Side-chain recognition between a minibinder and FliS

FliS is a flagellar protein that serves as the export chaperone for flagellin, and the target here is a sequence from Bacillales. The site is an almost entirely helical surface on which nonpolar side chains, including a tryptophan, lie among polar and charged ones.

The target sequence is: MTTVDIEKAIQIYKEASASTLSMMEYVLLLLGELQKNIQQCNKAIAEGDTAERDRTLKKAQDFLFELMATTDHETEQSGRLMAIYLHMNQSLVQTQMTKTSDLLDHIEEMTVQLITSWQVSKQVTHRRNFTTDRL

The starting design, a three-helix minibinder of 68 residues, is: MSERARRGLRLAERAFGSGPPPRSEEPIARIIAEVQERLEDHGSLSPEQRRELIEALRELVYAVAEAL

In silico complex, binder last:
């Protein structure tokens, strides 16, 4: 680990209290796009639209990789979250091979729960920034 | 394979390639393996497996978010 890497981590930490909500909003935006493309892929499979199926599946994978790129791997919890994203990607790869919706329904359910959980986390972080009302 | 995809793979390999997890934990990796096996065999999760996965996802996101 270089000195530049340590300084970057310190700068991110110092800015996190001001920009933590920005990161959560970005994660939620990526998850929303992932969900949208999964839903579109599922519909394309049902309609027999192979071009749209392939297009939306590729985009879903792209958004999932962007989510992986936002995940800090220096904590055990973040490493566990990466394992979740990897499982979702493996399921998308299987969907590409099987061209069926079984795993897309599973991936969409996971995406919905991730969205819900990050939304709650964003609300909790927002309240924490204004805790003086509670004391 | 895109550059973003390669980065994601490298990050995943680092997360799983580090030393062995403690045996006393109920790691997310075990839940994922059971989920993957069930999906391969049946195409869907049992209600109990679905609930377990969802609870694990929720707690994991909360833990990650708290560290931010």

All structures and outcomes described here are computed, and none has been confirmed by experiment.

In the starting design, the third helix supplies most of the interface. Its L53, L57 and L60 cover target M110, I84 and L81, while V61, V64, A65 and the terminal L68 gather around target W118. From the binder's second helix, I28 and I32 rest against the target helix running from R80 to H87. Each mutant is made from the current lead, the best design so far, and compared with it. Residues belong to the binder unless assigned to the target.

After the paired changes A12Y and V35K, the predicted affinity for the target is far lower. A12, in the first helix, has no lasting contact, and V35, in the second, only grazes target H87 and H106. The mutant cannot be placed reliably on FliS. A bulky ring may disturb the binder's fold, or a lysine may sit poorly beside the histidines, but the two effects cannot be separated.

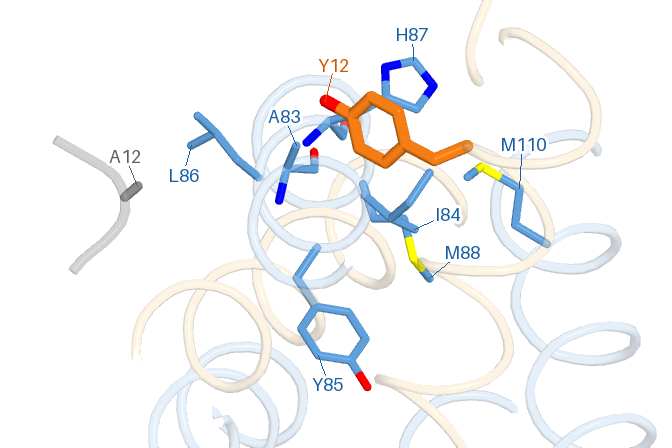
A12Y laid onto the earlier pose near target A83, L86 and H87, with the old side chain gray, the new one orange and target residues blue. Only one of the repeated predictions is pictured each time, with dashes for its possible hydrogen bonds; only those that persist from model to model count as bonds in the text.

The modelled affinity conferred by A5I exceeds that of the starting design. Neither side chain makes a steady contact from this first-helix position. The binder shifts on the target, and E25 loses its salt bridge to target R80, so the contacts do not explain the gain. This mutant becomes the current lead.

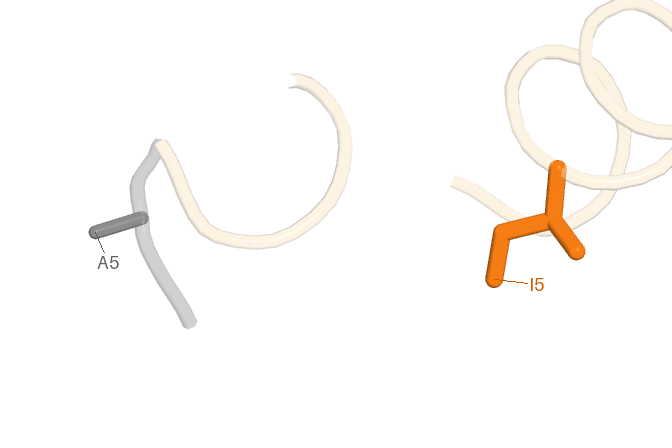
A5I, with the old binder laid onto the new pose and no target residue near enough to draw.

Think of A63G as a large downgrade to predicted binding. A63, in the third helix, only brushes target Q77, yet with glycine there is no dependable model of the complex. Glycine is a poor helix former, so the cost may lie in loosening the main binding helix more than in losing that contact.

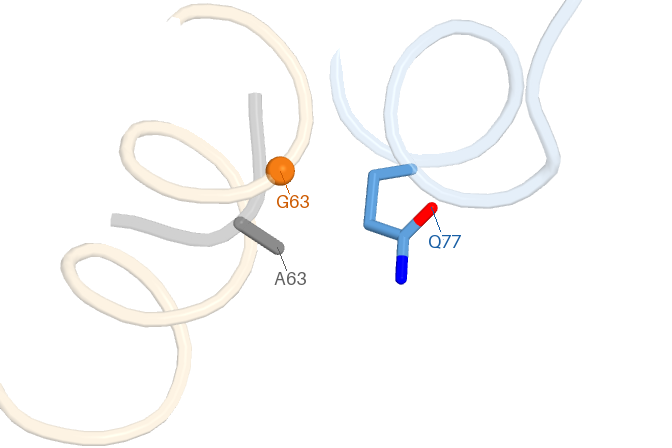
A63G beside target Q77.

A63Y carries a flag for a large loss of computed affinity. The light contact with target Q77 again gives way to an uncertain placement. Since both a smaller and a much larger residue fare badly, the likely requirement is a compact side chain that supports the helix, and alanine stays.

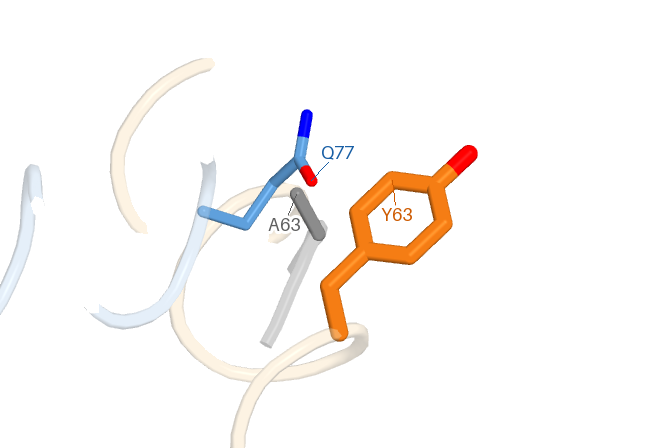
A63Y beside target Q77.

After R58V, the expected affinity is much lower. Arginine and valine alike make only marginal contact with target S117 and Q113 from the third helix. The binder moves, however: I28 leaves target R80 and I84, and I32 exchanges target A83 for R80. The local contacts offer no explanation, though the lower helix propensity of a β-branched residue may contribute.

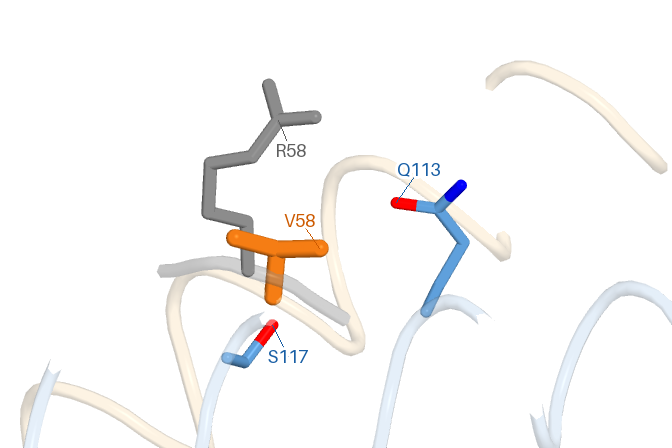
R58V with target Q113 and S117.

The predicted affinity conferred by L39F with Y62A trails far behind that of the current lead. Beforehand, loop residue L39 lies against target L103 and H106, and Y62, in the third helix, covers target S117 and V120. Afterward, no trustworthy arrangement emerges. Crowding at the loop and removal of the tyrosine ring are both plausible causes, and this mutant isolates neither.

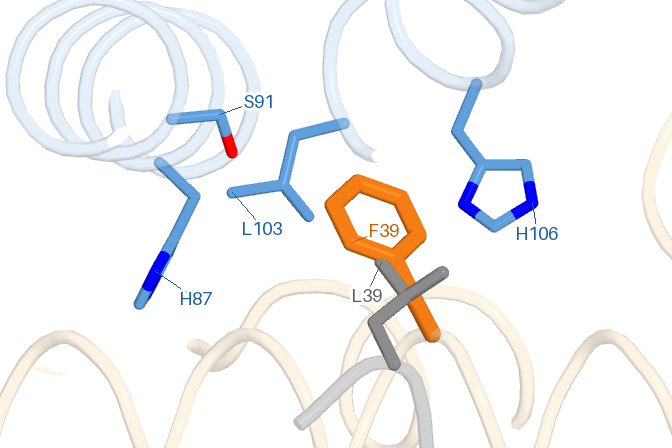
L39F among target H87, S91, L103 and H106.

Think of R7V as a roughly neutral change for modelled binding. Neither residue engages the target steadily from the first helix, which may be why so different a side chain is tolerated. Elsewhere, Q36 ceases to rest against target H87. The current lead keeps R7.

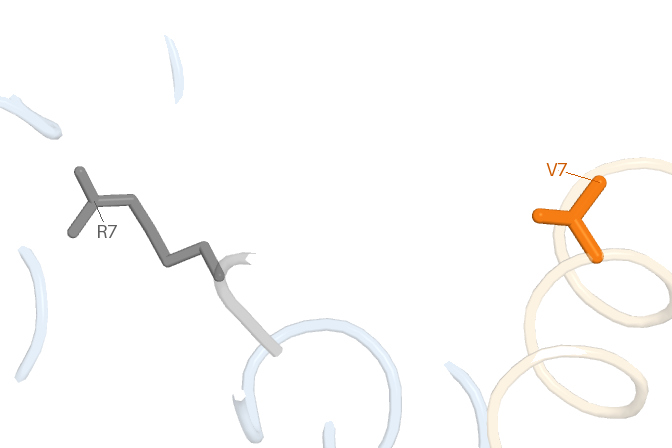
R7V, with the old binder laid onto the new pose and no target residue within drawing range.

Y62R is flagged for a large drop in predicted affinity. The tyrosine lies over target S117 and V120, whereas the arginine mutant has no well-defined position on FliS. A small serine and a nonpolar valine plausibly suit a broad ring, and they offer no countercharge to a flexible cation.

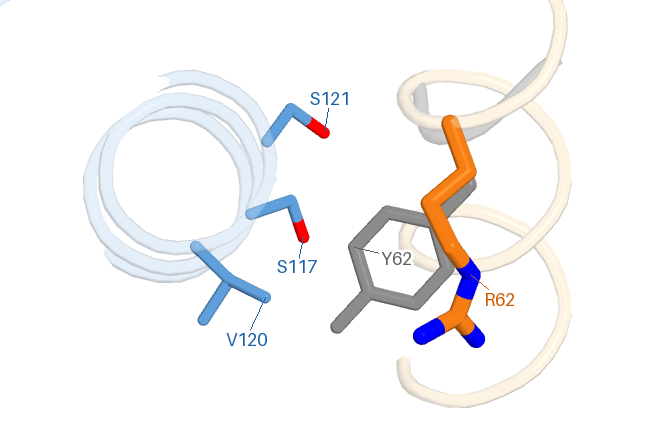
Y62R facing target S117, V120 and S121.

After I28A, the computed affinity is lower. Isoleucine fits against target R80 and I84, and alanine reaches neither. As the binder shifts, I32 loses target A83 and H87, and Q36 loses its hydrogen bond to that histidine. New contacts, such as L39 with target H87, apparently fail to compensate, suggesting that the bulk of I28 helps seat the second helix.

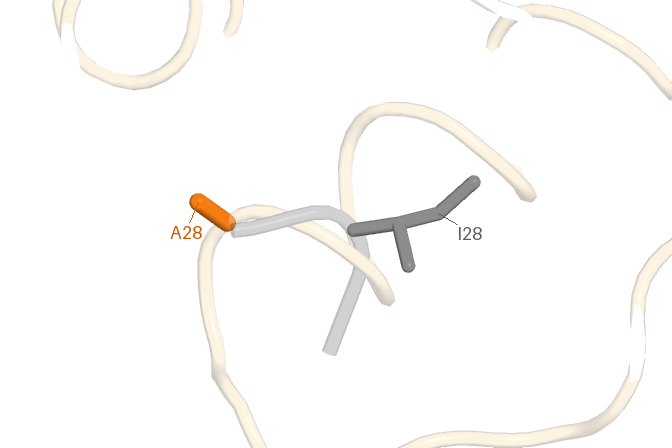
I28A, with the old binder laid onto the new pose and no target residue close enough to appear.

The affinity expected from Y62V falls far short of that of the current lead. With valine replacing the ring over target S117 and V120, the binding arrangement becomes uncertain. Nonpolar character alone therefore seems insufficient, and the reach or flat shape of tyrosine probably matters.

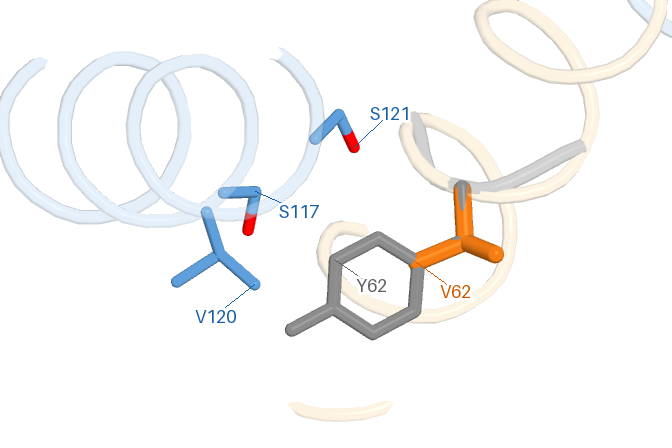
Y62V facing target S117, V120 and S121.

Think of A67E as an upgrade to predicted binding. Alanine, near the end of the third helix, has no steady partner. Glutamate lies against target T75 and Q77, hydrogen bonding to the threonine and to the backbone of the glutamine, and elsewhere I54 gains contact with target E109. A carboxylate is a good acceptor, and these bonds appear to outweigh the like charge of nearby target E76. The current lead now carries A5I and A67E.

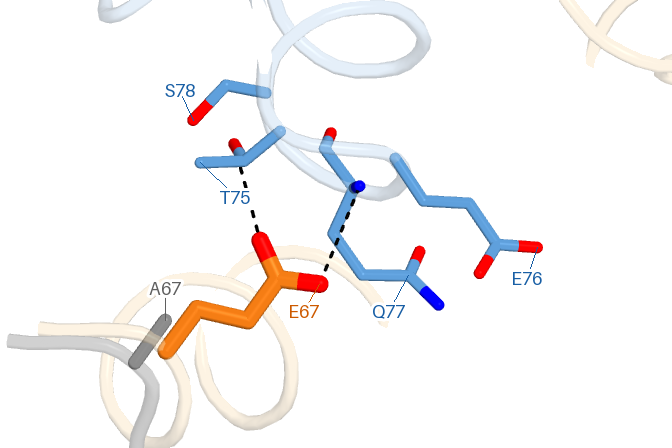
A67E alongside target T75, E76, Q77 and S78.

R50H draws a flag for a large loss of modelled affinity. Arginine, early in the third helix, forms a salt bridge with target E109. Histidine contacts and hydrogen bonds to target H106 and E109, while I28, I32 and L39 lose contacts elsewhere. Histidine is mostly uncharged at neutral pH, and its hydrogen bonds seem a poor substitute for the ion pair.

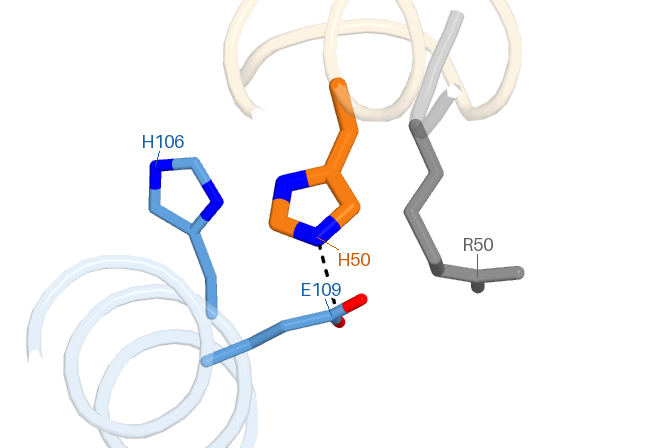
R50H with target H106 and E109.

After R50N, the predicted affinity is also far lower. Asparagine hydrogen bonds to target E109 but loses the salt bridge and the close fit against that side chain. Both shorter, neutral replacements thus keep a polar link and still do badly, which points to the charge and length of arginine. R50 is retained.

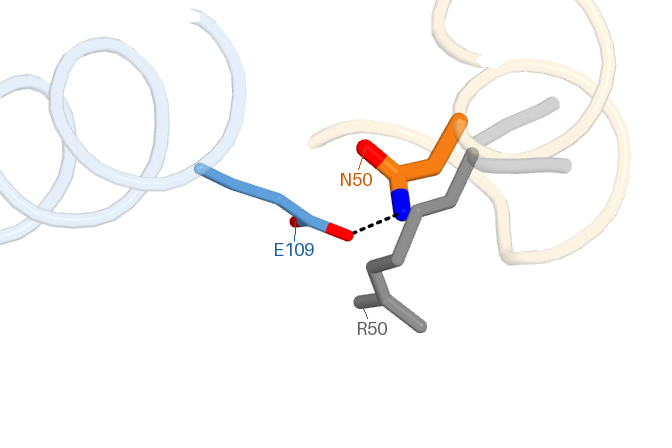
R50N with target E109.

The computed affinity conferred by E67F is far below that of the current lead. The hydrogen bonds to target T75 and the Q77 backbone vanish, and phenylalanine finds no lasting contact in their place. Its ring cannot accept those bonds and seems ill suited to this polar edge of the site.

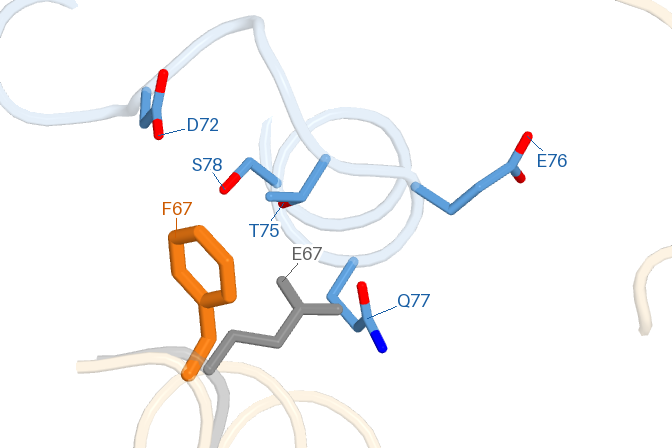
E67F near target D72, T75, E76, Q77 and S78.

Think of I5A together with H42P as an upgrade to expected binding. I5 only skims target F65, and loop residue H42 has no steady contact. In the mutant the binder repositions, with the restored A5 against target V93 and P42 against target Q90, S91 and Q94. V35 settles on target H87 and L39 on target L86, while I28 and I32 give up some earlier contacts.

Proline may stiffen the loop and present its ring to the target helix, but neither change is tested alone on this lead, so the credit belongs to the pair. The mutant becomes the current lead, differing from the start by H42P and A67E.

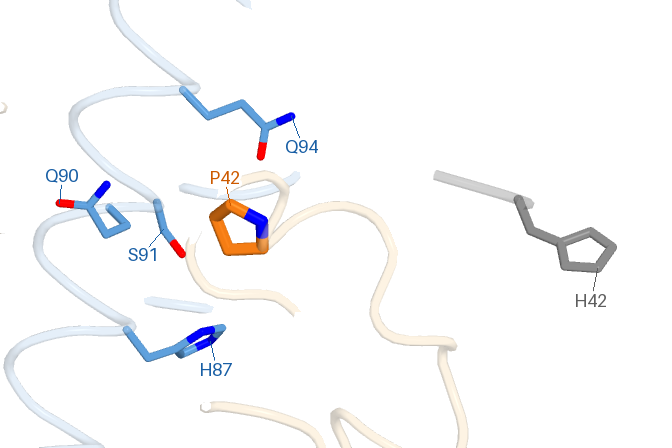
H42P, with the old binder laid onto the new pose, beside target H87, Q90, S91 and Q94.

Y62Q is flagged for a steep fall in computed affinity. Tyrosine still covers target S117 and V120 in the repositioned lead, and glutamine leaves the complex without a reliable geometry. A neutral polar residue thus joins the charged and branched ones in failing to replace it, strengthening the inference that the ring matters.

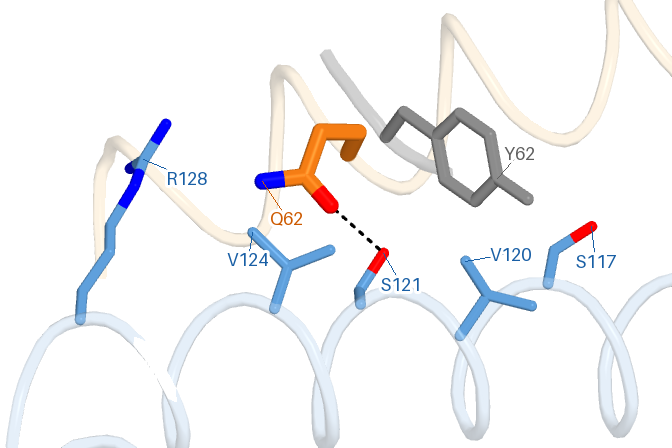
Y62Q with target S117, V120, S121, V124 and R128.

After L39A, the predicted affinity is about the same. Leucine now lies against target L86 and H87, whereas alanine just reaches target Q90. I32 regains target A83, which may offset the loss. The leucine seems dispensable in this arrangement, but the current lead is unchanged.

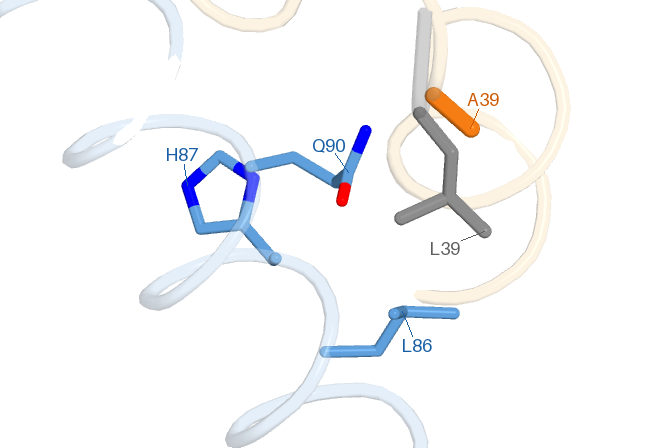
L39A near target L86, H87 and Q90.

The modelled affinity conferred by E67R roughly equals that of the current lead. Glutamate hydrogen bonds to target T75 and rests against Q77, while arginine has no steady partner. E66 also loses its salt bridge to target R128, and A65 gains contact with target W118. These contacts do not readily explain the tie, which suggests that the glutamate is not essential in this lead. E67 stays in place.

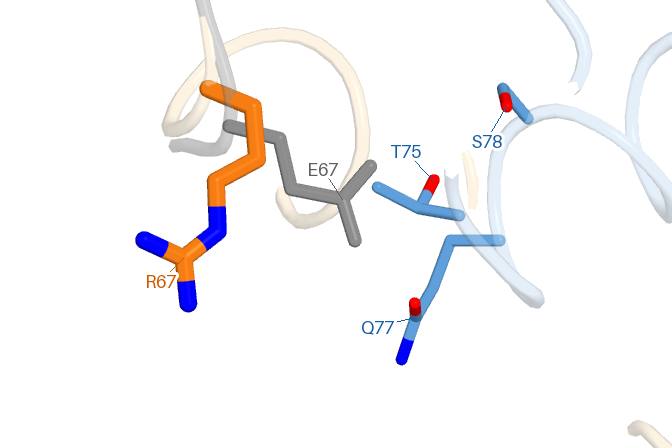
E67R alongside target T75, Q77 and S78.

Think of P42T with R58N as a large downgrade to predicted binding. Proline sits against target Q90, S91 and Q94, and arginine lightly meets target Q113 and S117, but the double mutant cannot be positioned with confidence. A looser loop or a weakened third helix could be responsible. The latter would agree with R58V, although neither change can be blamed alone.

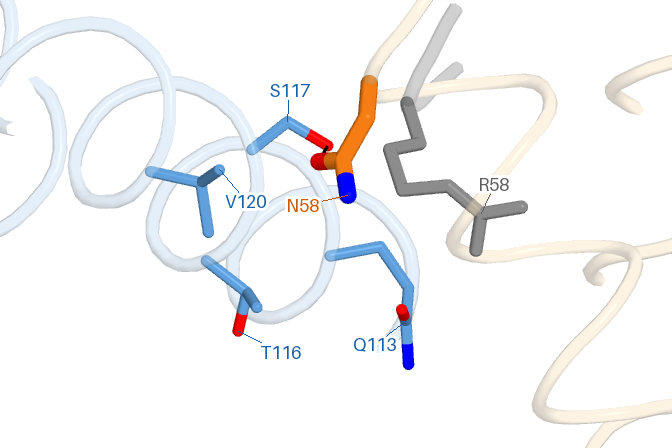
R58N with target Q113, T116, S117 and V120.

The best design overall carries H42P and A67E, with position 5 back at alanine. Its predicted binding is far better than that of the start, and its interface is modelled with confidence.

Its sequence is: MSERARRGLRLAERAFGSGPPPRSEEPIARIIAEVQERLEDPGSLSPEQRRELIEALRELVYAVAEEL

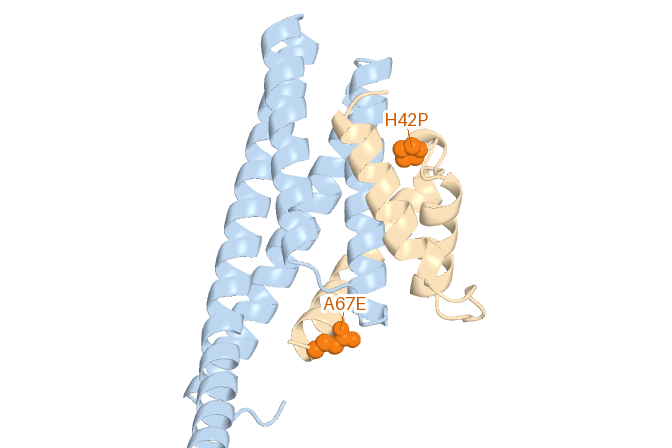
The whole final complex, with the target pale blue, the binder pale orange and the side chains introduced by H42P and A67E as orange spheres.

Against FliS, the predictions favor a well-formed third helix with a nonpolar face. L53, L57, L60, V61 and V64 span target L81, I84, M110 and W118, although their role is inferred from contacts alone. The mutants support a tyrosine at 62 over target S117 and V120, a small helix-forming residue at 63, and a substantial nonpolar side chain at 28. Position 50 calls for a long, positively charged residue, paired with target E109 in earlier leads and with target D102 in the final one.

At the margins, the predictions favor proline at 42, in company with alanine at 5, and glutamate at 67 beside target T75, though arginine serves about as well there in the final design. Positions 7 and 39 each tolerate a smaller residue in the lead where it is tested. The changes to avoid are removing the ring at 62, placing glycine or a bulky ring at 63, neutralizing 50, putting phenylalanine at 67, and exchanging R58 for a poor helix former, however slight its contact with the target appears.